# A helical minibinder against a bacterial winged helix-turn-helix domain

The target, from a bacterial winged helix-turn-helix domain-containing protein: MLTHIGITAGEIWQYLDQKESATLDELVRNIKKPRELVLMSLGWLSREGHVSVGDEHSNYVARLSSSSHA

The starting binder, 77 residues long: SSRRKKLKKKIKKRLEKDPNYKKLKKKPGFDESVVDSVIEAAVSAVEEMDEDDEESEITTVVNPVLGLLLIQIKARS

Computed backbone of the complex, before any changes:
Amino acid sequence: MLTHIGITAGEIWQYLDQKESATLDELVRNIKKPRELVLMSLGWLSREGHVSVGDEHSNYVARLSSSSHA
Amino acid sequence: SSRRKKLKKKIKKRLEKDPNYKKLKKKPGFDESVVDSVIEAAVSAVEEMDEDDEESEITTVVNPVLGLLLIQIKARS
């Protein structure tokens, strides 16, 4: 059974897969979920290693994590 | 308002028991004010979910909270 955080995380992942990177504000604007759910889902994705999040001029910037097998 | 305060206390209590949170508290850049702001966001997220099982909702936000705290600590170090 999918949780609210899990559903939102999937939408974030799909957005990043197509756009390479996005700020938190861009994610909130483009994903029709409450800001706090987007934020929690971003934290979950980062904790699981699926998304890399940095701070850029007081704005979070997210991108899919590169996994290197070499 | 009373519900939000109870949720905040419960989330904080769950974090204090989490071994990953205990490790995180020892990192350079850890700041209790950041914890408070992230917990407030978690409380709002739980309220947005509005599910019947509060304990399940609290459990669901623990890993997201840890992720956000790590992001914030990394930015400060």
């Amino acid at each position: 059974m999918l949780t609210h955080i899990g559903i939102t995380a999937g939408e974030i992942w799909q957005y990043l897969d197509q756009k390479e990177s996005a700020t938190l504000d861009e994610l909130v604007r483009n994903i029709k979920k409450p800001r706090e759910l987007v934020l929690m889902s971003l934290g979950w994705l980062s904790r699981e290693g699926h998304v890399s999040v940095g701070d850029e001029h007081s704005n979070y910037v997210a991108r899919l994590s590169s996994s290197s097998h070499a | 308002s009373s519900r939000r305060k109870k949720l905040k206390k419960k989330i904080k209590k769950r974090l204090e028991k989490d071994p990953n949170y205990k490790k995180l508290k020892k990192k350079p850049g850890f700041d209790e004010s950041v914890v408070d702001s992230v917990i407030e966001a978690a409380v709002s997220a739980v309220e947005e979910m509005d599910e019947d099982d509060e304990e399940s909702e609290i459990t669901t936000v623990v890993n997201p909270v840890l992720g956000l705290l790590l992001i914030q600590i990394k930015a400060r170090s």

The site centres on a largely nonpolar helical surface of the target, formed by Ile5, Leu39, Met40, Gly43 and Trp44. Thr3, His4, Pro34 and Glu36 border it, as do the strand residues Val53, Asp55 and Tyr60. The binder meets it with helices 3 and 4.

Every structure and binding outcome here is computed, not measured. Each variant is built on, and compared with, the incumbent, the best design so far.

## Helix 4 against Ile5, Trp44 and His4

After p.Pro64Phe + p.Val65Trp, the binder is predicted to bind far more loosely. In the starting design, Pro64 sits against the target's Ile5, Met40 and Trp44, and Val65 grazes Met40. The variant has no reliable modelled placement, perhaps because two aromatic rings cannot fit where the helices approach so closely.

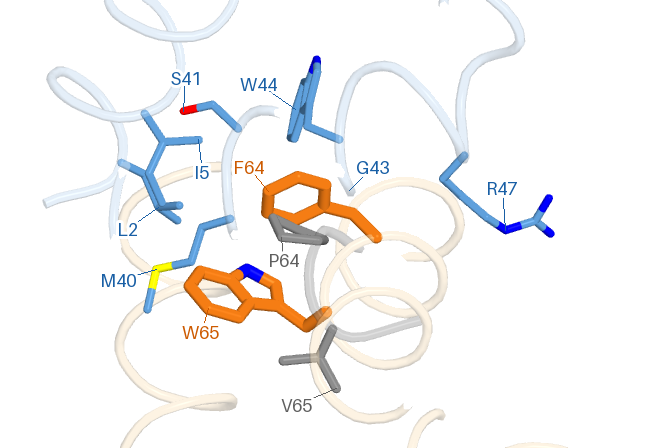
p.Pro64Phe + p.Val65Trp near target Ile5, Met40 and Trp44, with old side chains gray, new ones orange and target residues blue. Dashes in these pictures mark polar contacts in a single prediction; only those that persist from model to model count as bonds in the text.

As a result of p.Thr60Phe + p.Asn63Ala + p.Pro64Gly, predicted affinity is gained, and this variant becomes the incumbent. Thr60 packs only against the target's Ile5, whereas Phe60 also covers Thr3 and Trp44. Gly64 makes lighter contact than proline, and position 63 stays marginal. The binder's Glu57 gains a hydrogen bond to the target's His4 backbone. Broader aromatic packing plausibly helps, although no mutation is tested alone.

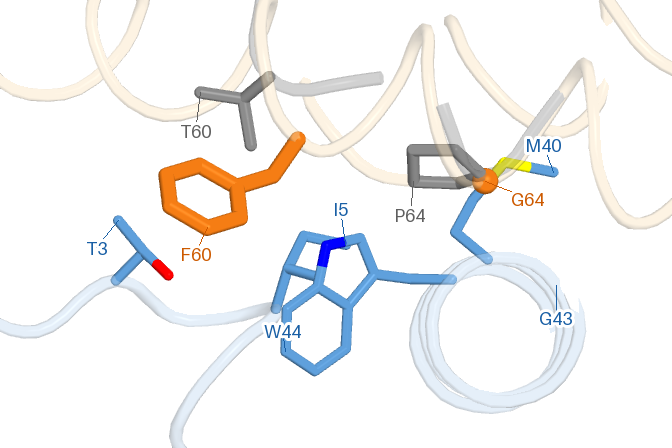
p.Pro64Gly + p.Thr60Phe beside target Thr3, Ile5, Met40 and Trp44.

In the presence of p.Asp53Glu + p.Leu70Met, modelled binding appears enhanced, and both mutations are kept. Asp53 scarcely reaches the target's His4, but glutamate, one methylene longer, hydrogen-bonds to it. Met70 only brushes the target's Arg47, so the new bond is the likelier explanation.

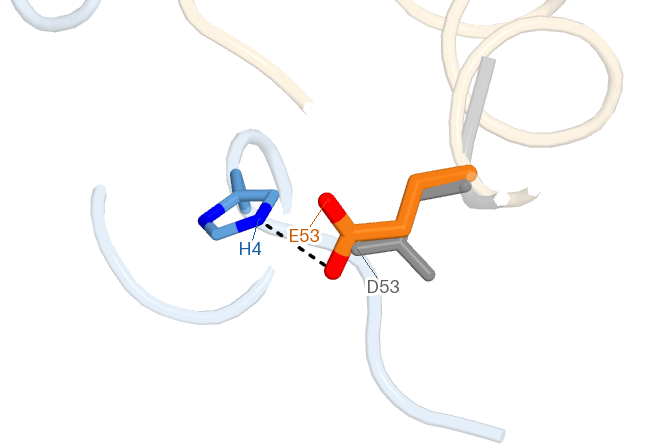
p.Asp53Glu beside target His4.

## The flanking helices and the Met40 patch

In silico, p.Glu16Lys + p.Ala41Leu should not appreciably alter affinity, so the incumbent stays. Position 16, in helix 1, remains clear of the target. Leu41, in helix 3, settles against the target's Leu39, but the binder's Leu68 loses Met40 and Tyr60, and its Gln72 loses a hydrogen bond to Tyr60. Gains and losses may cancel.

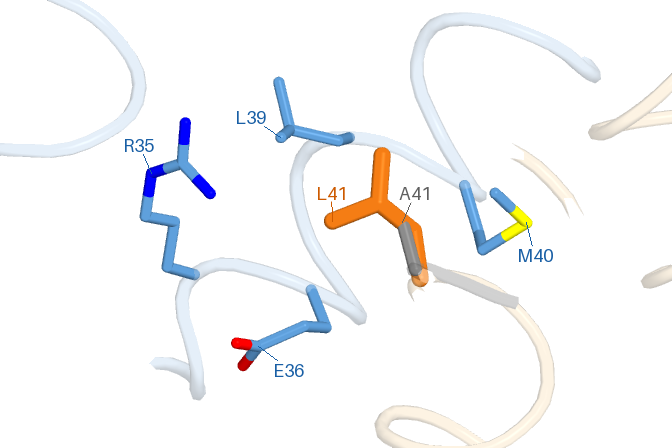
p.Ala41Leu near target Glu36, Leu39 and Met40.

After p.Lys17Gly + p.Asn20Leu, the binder is expected to bind much more loosely. Position 17 has no lasting target contact, and position 20 skims the target's Arg47 with either side chain. Farther away, the binder's Ser44 and Ala45 lose the target's Glu36, and the bond from Glu53 to His4 disappears. The effect seems indirect, possibly because glycine destabilizes helix 1.

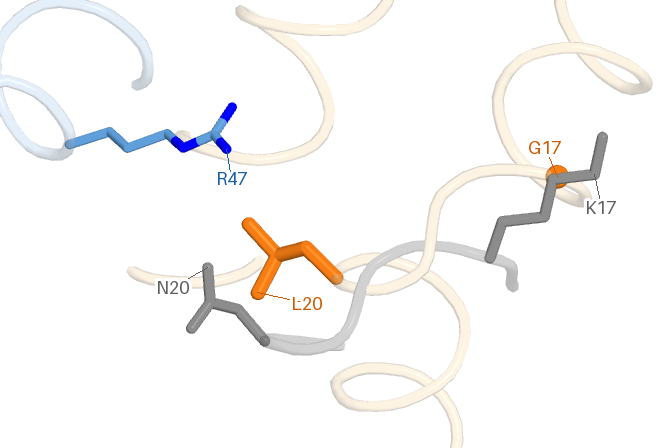
p.Asn20Leu + p.Lys17Gly, with target Arg47.

As a result of p.Gly64Leu + p.Leu68Lys, much of the predicted affinity is lost, and no dependable complex emerges. Gly64 lies close to the target's Met40, Gly43 and Trp44, while Leu68 packs against Leu39, Met40, Gly43 and Tyr60. Leucine may crowd the first spot, and lysine would bring a charge into the nonpolar second.

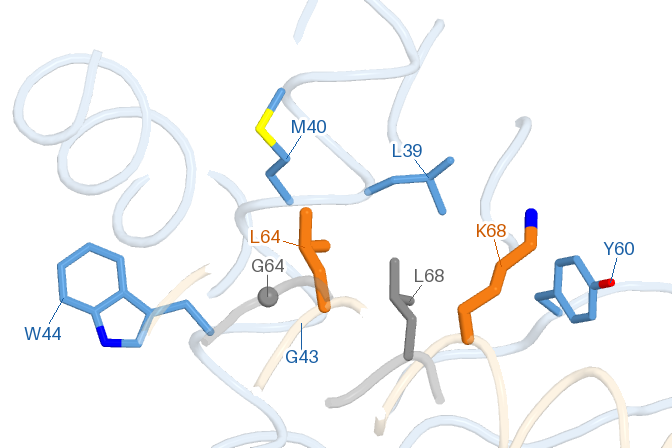
p.Leu68Lys + p.Gly64Leu among target Leu39, Met40, Gly43, Trp44 and Tyr60.

In the presence of p.Leu68Phe + p.Ala75Gly, modelled binding appears greatly diminished, with the binder's position left uncertain. Phenylalanine keeps position 68 hydrophobic, but its rigid ring may not fit the space leucine fills. Glycine removes the methyl group that rests on the target's Asp55 and could also fray helix 4.

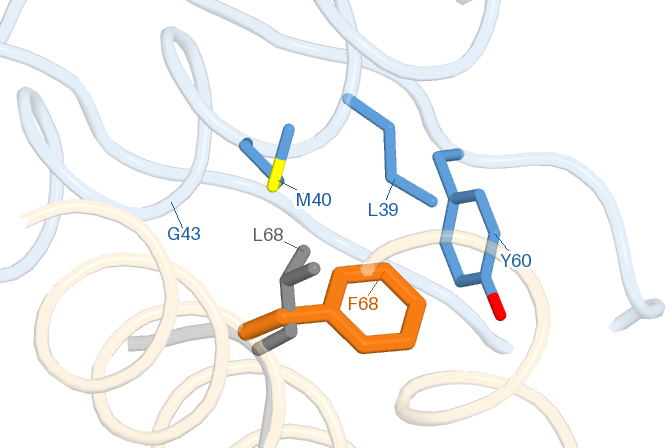
p.Leu68Phe against target Leu39, Met40, Gly43 and Tyr60.

In silico, p.Val38Leu + p.Val46Leu should raise affinity, and the pair joins the incumbent. Position 38 still only grazes the target's Met40, and position 46 stays off the interface, although the binder's Val65 now packs against Met40. These contacts explain little. Leucine favors helices more than valine does and may steady helix 3.

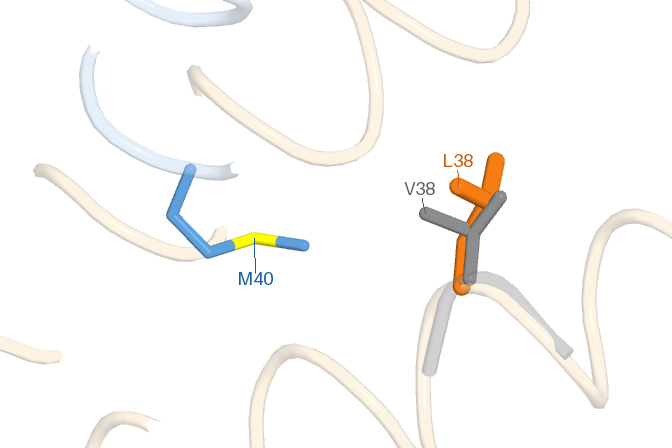
p.Val38Leu near target Met40.

After p.Asn20Leu + p.Ala41Leu, the binder is predicted to bind about as before, and neither mutation is kept. Light touches become real packing: Leu20 on the target's Arg47, and Leu41 on Glu36, Leu39 and Met40. However, the binder's Leu68 loses Tyr60, and its Gln72 loses a hydrogen bond that the incumbent makes to Asp55. Bulk at position 41 again seems to cost contacts along helix 4. The tolerance of Leu20 here points to Gly17 as the earlier liability.

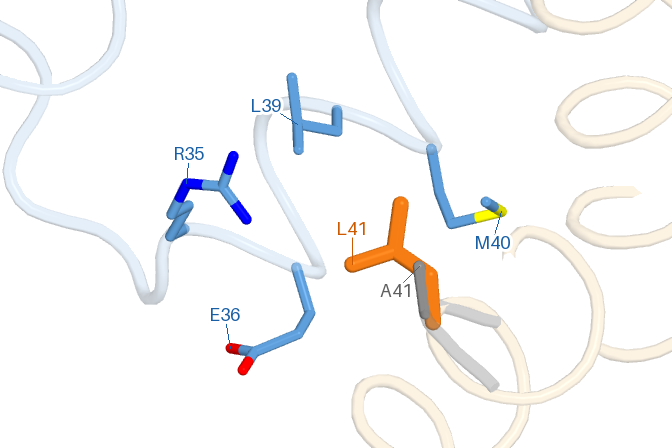
p.Ala41Leu beside target Arg35, Glu36, Leu39 and Met40.

## The strand edge and the polar contacts

As a result of p.Leu38Phe + p.Gln72Glu, predicted affinity is essentially neither gained nor lost, and the incumbent stands. Phe38 only brushes the target's Met40 and Tyr60. Gln72 hydrogen-bonds to both Asp55 and Tyr60 of the target, whereas Glu72 keeps the Tyr60 bond but places a like charge near Asp55. New packing against Tyr60 may offset that repulsion.

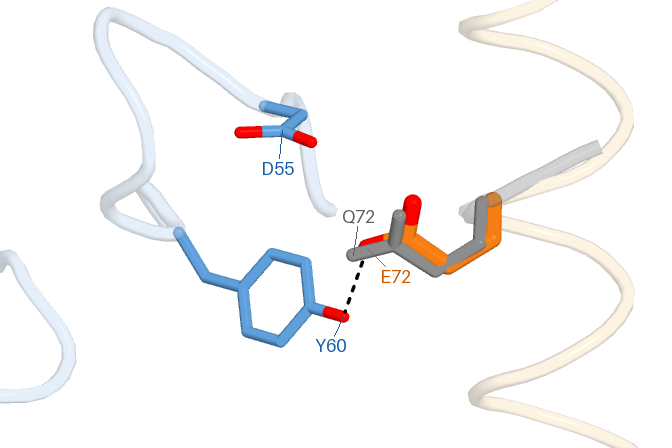
p.Gln72Glu beside target Asp55 and Tyr60.

In the presence of p.Ala42Arg + p.Glu53Leu, modelled binding appears sharply diminished, and no trustworthy arrangement is found. Ala42 fits against the target's Met40, where a long, charged arginine probably lacks room. Leucine at position 53 cannot supply the hydrogen bond to the target's His4. Either mutation could be responsible.

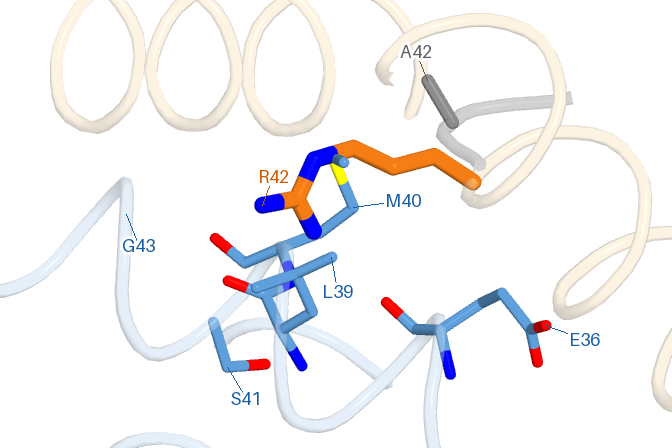
p.Ala42Arg, laid onto the earlier design's pose, near target Glu36, Leu39 and Met40.

In silico, p.Ser56Val + p.Ile71Val + p.Gln72Glu should lower affinity substantially. Ile71 spans the target's Val53 and Tyr60, but the shorter valine reaches only Val53. Glu72 again bonds to Tyr60 without Asp55, position 56 stays marginal beside Thr3, and the binder's Glu53 loses its His4 bond. Since Glu72 is tolerated in an earlier variant, suspicion falls mainly on the two valines.

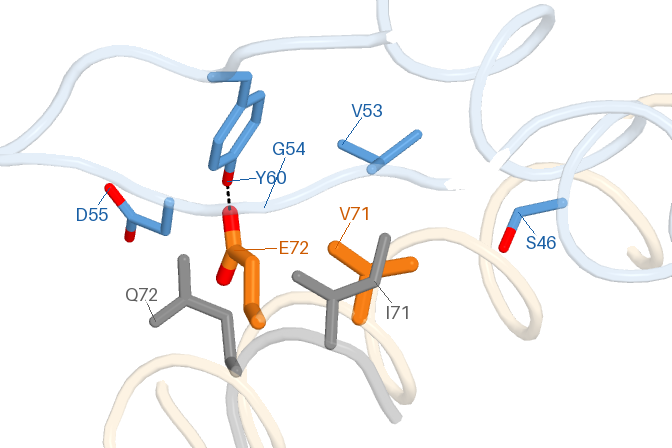
p.Ile71Val + p.Gln72Glu facing target Val53, Asp55 and Tyr60.

## The hydrophobic centre and its rim

After p.Ala45Ile + p.Phe60Lys, the binder is predicted to bind more loosely. Lys60 keeps the target's Ile5 and Trp44 but gives up Thr3, and replaces an aromatic face with a charged chain. Ile45 extends beyond the target's Glu36 to Leu37 and Met40, yet the binder's Ala42, Ser44 and Glu48 lose their packing. The larger side chain may lever helix 3 out of place.

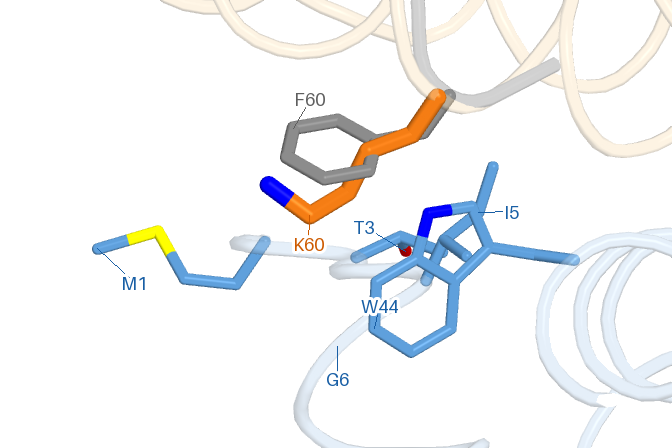
p.Phe60Lys near target Thr3, Ile5 and Trp44.

As a result of p.Val61Tyr + p.Gly64Gln, predicted affinity falls steeply, and the complex cannot be modelled with confidence. Val61 nestles against the target's Ile5 and Met40, with Gly64 close by. Both replacements add bulk and polar groups to this nonpolar region. Glutamine, like phenylalanine and leucine, may be too large for position 64, though each comes with a second mutation.

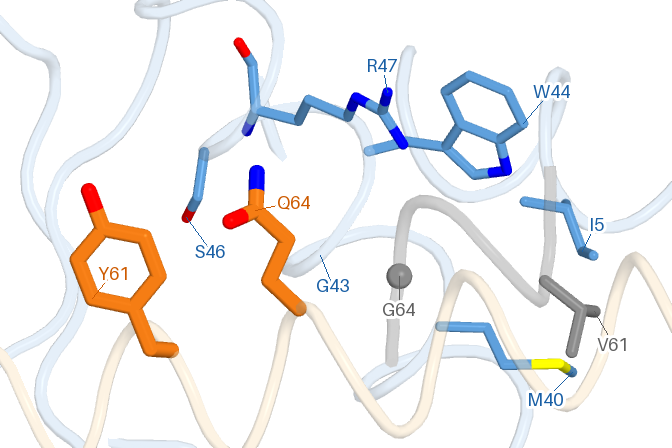
p.Gly64Gln + p.Val61Tyr near target Ile5, Met40, Gly43 and Trp44.

In the presence of p.Ala45Ser + p.Glu48Leu + p.Ile71Leu, modelled binding appears much diminished. Ser45 retains the contact with the target's Glu36, but Leu48 loses the one glutamate makes with Pro34. Leu71 keeps the target's Val53 and trades Tyr60 for Ser46. Both replacements of Ile71 thus lose Tyr60, suggesting that shape matters here, though neither is isolated.

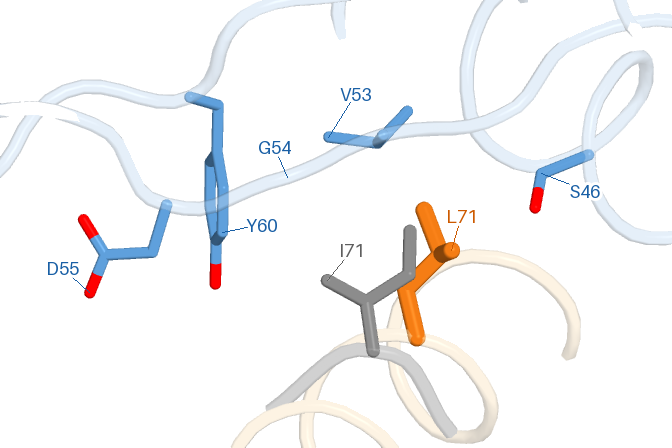
p.Ile71Leu near target Ser46, Val53 and Tyr60.

In silico, p.Ala41Leu + p.Leu68Thr should lower affinity drastically, leaving no credible bound model. Leu41 is tolerated in two earlier variants, so Thr68 is the likelier cause. Short and polar, threonine probably cannot bridge the target's Leu39, Met40, Gly43 and Tyr60 as leucine does.

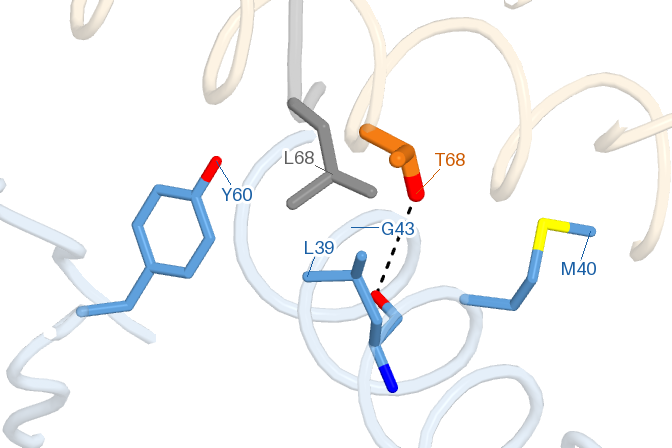
p.Leu68Thr against target Leu39, Met40, Gly43 and Tyr60.

## What the target wants

The best design carries p.Val38Leu + p.Val46Leu + p.Asp53Glu + p.Thr60Phe + p.Asn63Ala + p.Pro64Gly + p.Leu70Met. Its interface is confidently modelled, and it is predicted to bind far better than the starting binder.

Its sequence: SSRRKKLKKKIKKRLEKDPNYKKLKKKPGFDESVVDSLIEAAVSALEEMDEDEEESEITFVVAGVLGLLMIQIKARS

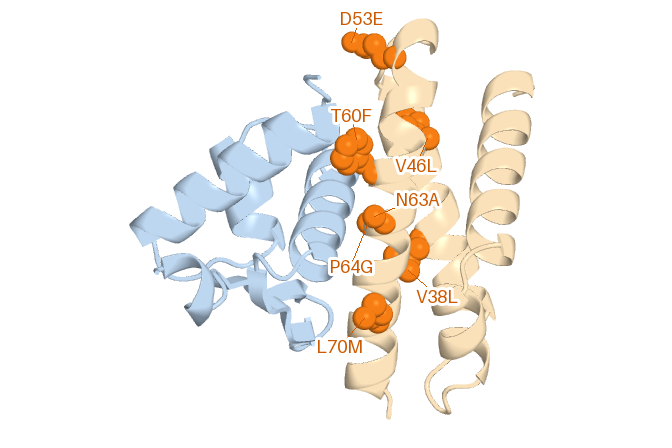
The final complex, with the target pale blue, the binder pale orange and side chains that differ from the start as orange spheres.

The predictions favor a closely fitted nonpolar face on the binder's helix 4, although the evidence comes from combined mutations. Aromatic Phe60 covers the target's Thr3, Ile5 and Trp44, Val61 and Val65 meet Met40, and position 64 stays very small. Leu68 fills the patch around the target's Gly43, and Ile71 spans Val53 and Tyr60.

At the rim, they favor polar side chains with enough reach: the binder's Glu53 to the target's His4, Glu57 to the backbone of His4 and Ile5, and Gln72 to Asp55 and Tyr60, where glutamate is also tolerated. On helix 3, they favor alanines at 42 and 45, Glu48 against the target's Pro34, and leucines at 38 and 46.

They disfavor bulk at binder positions 42, 61 and 64, charge on the nonpolar face, the tested replacements of Leu68 and Ile71, and probably glycine in helix 1. Extra packing, as at position 41, brings no predicted benefit when it displaces contacts already made.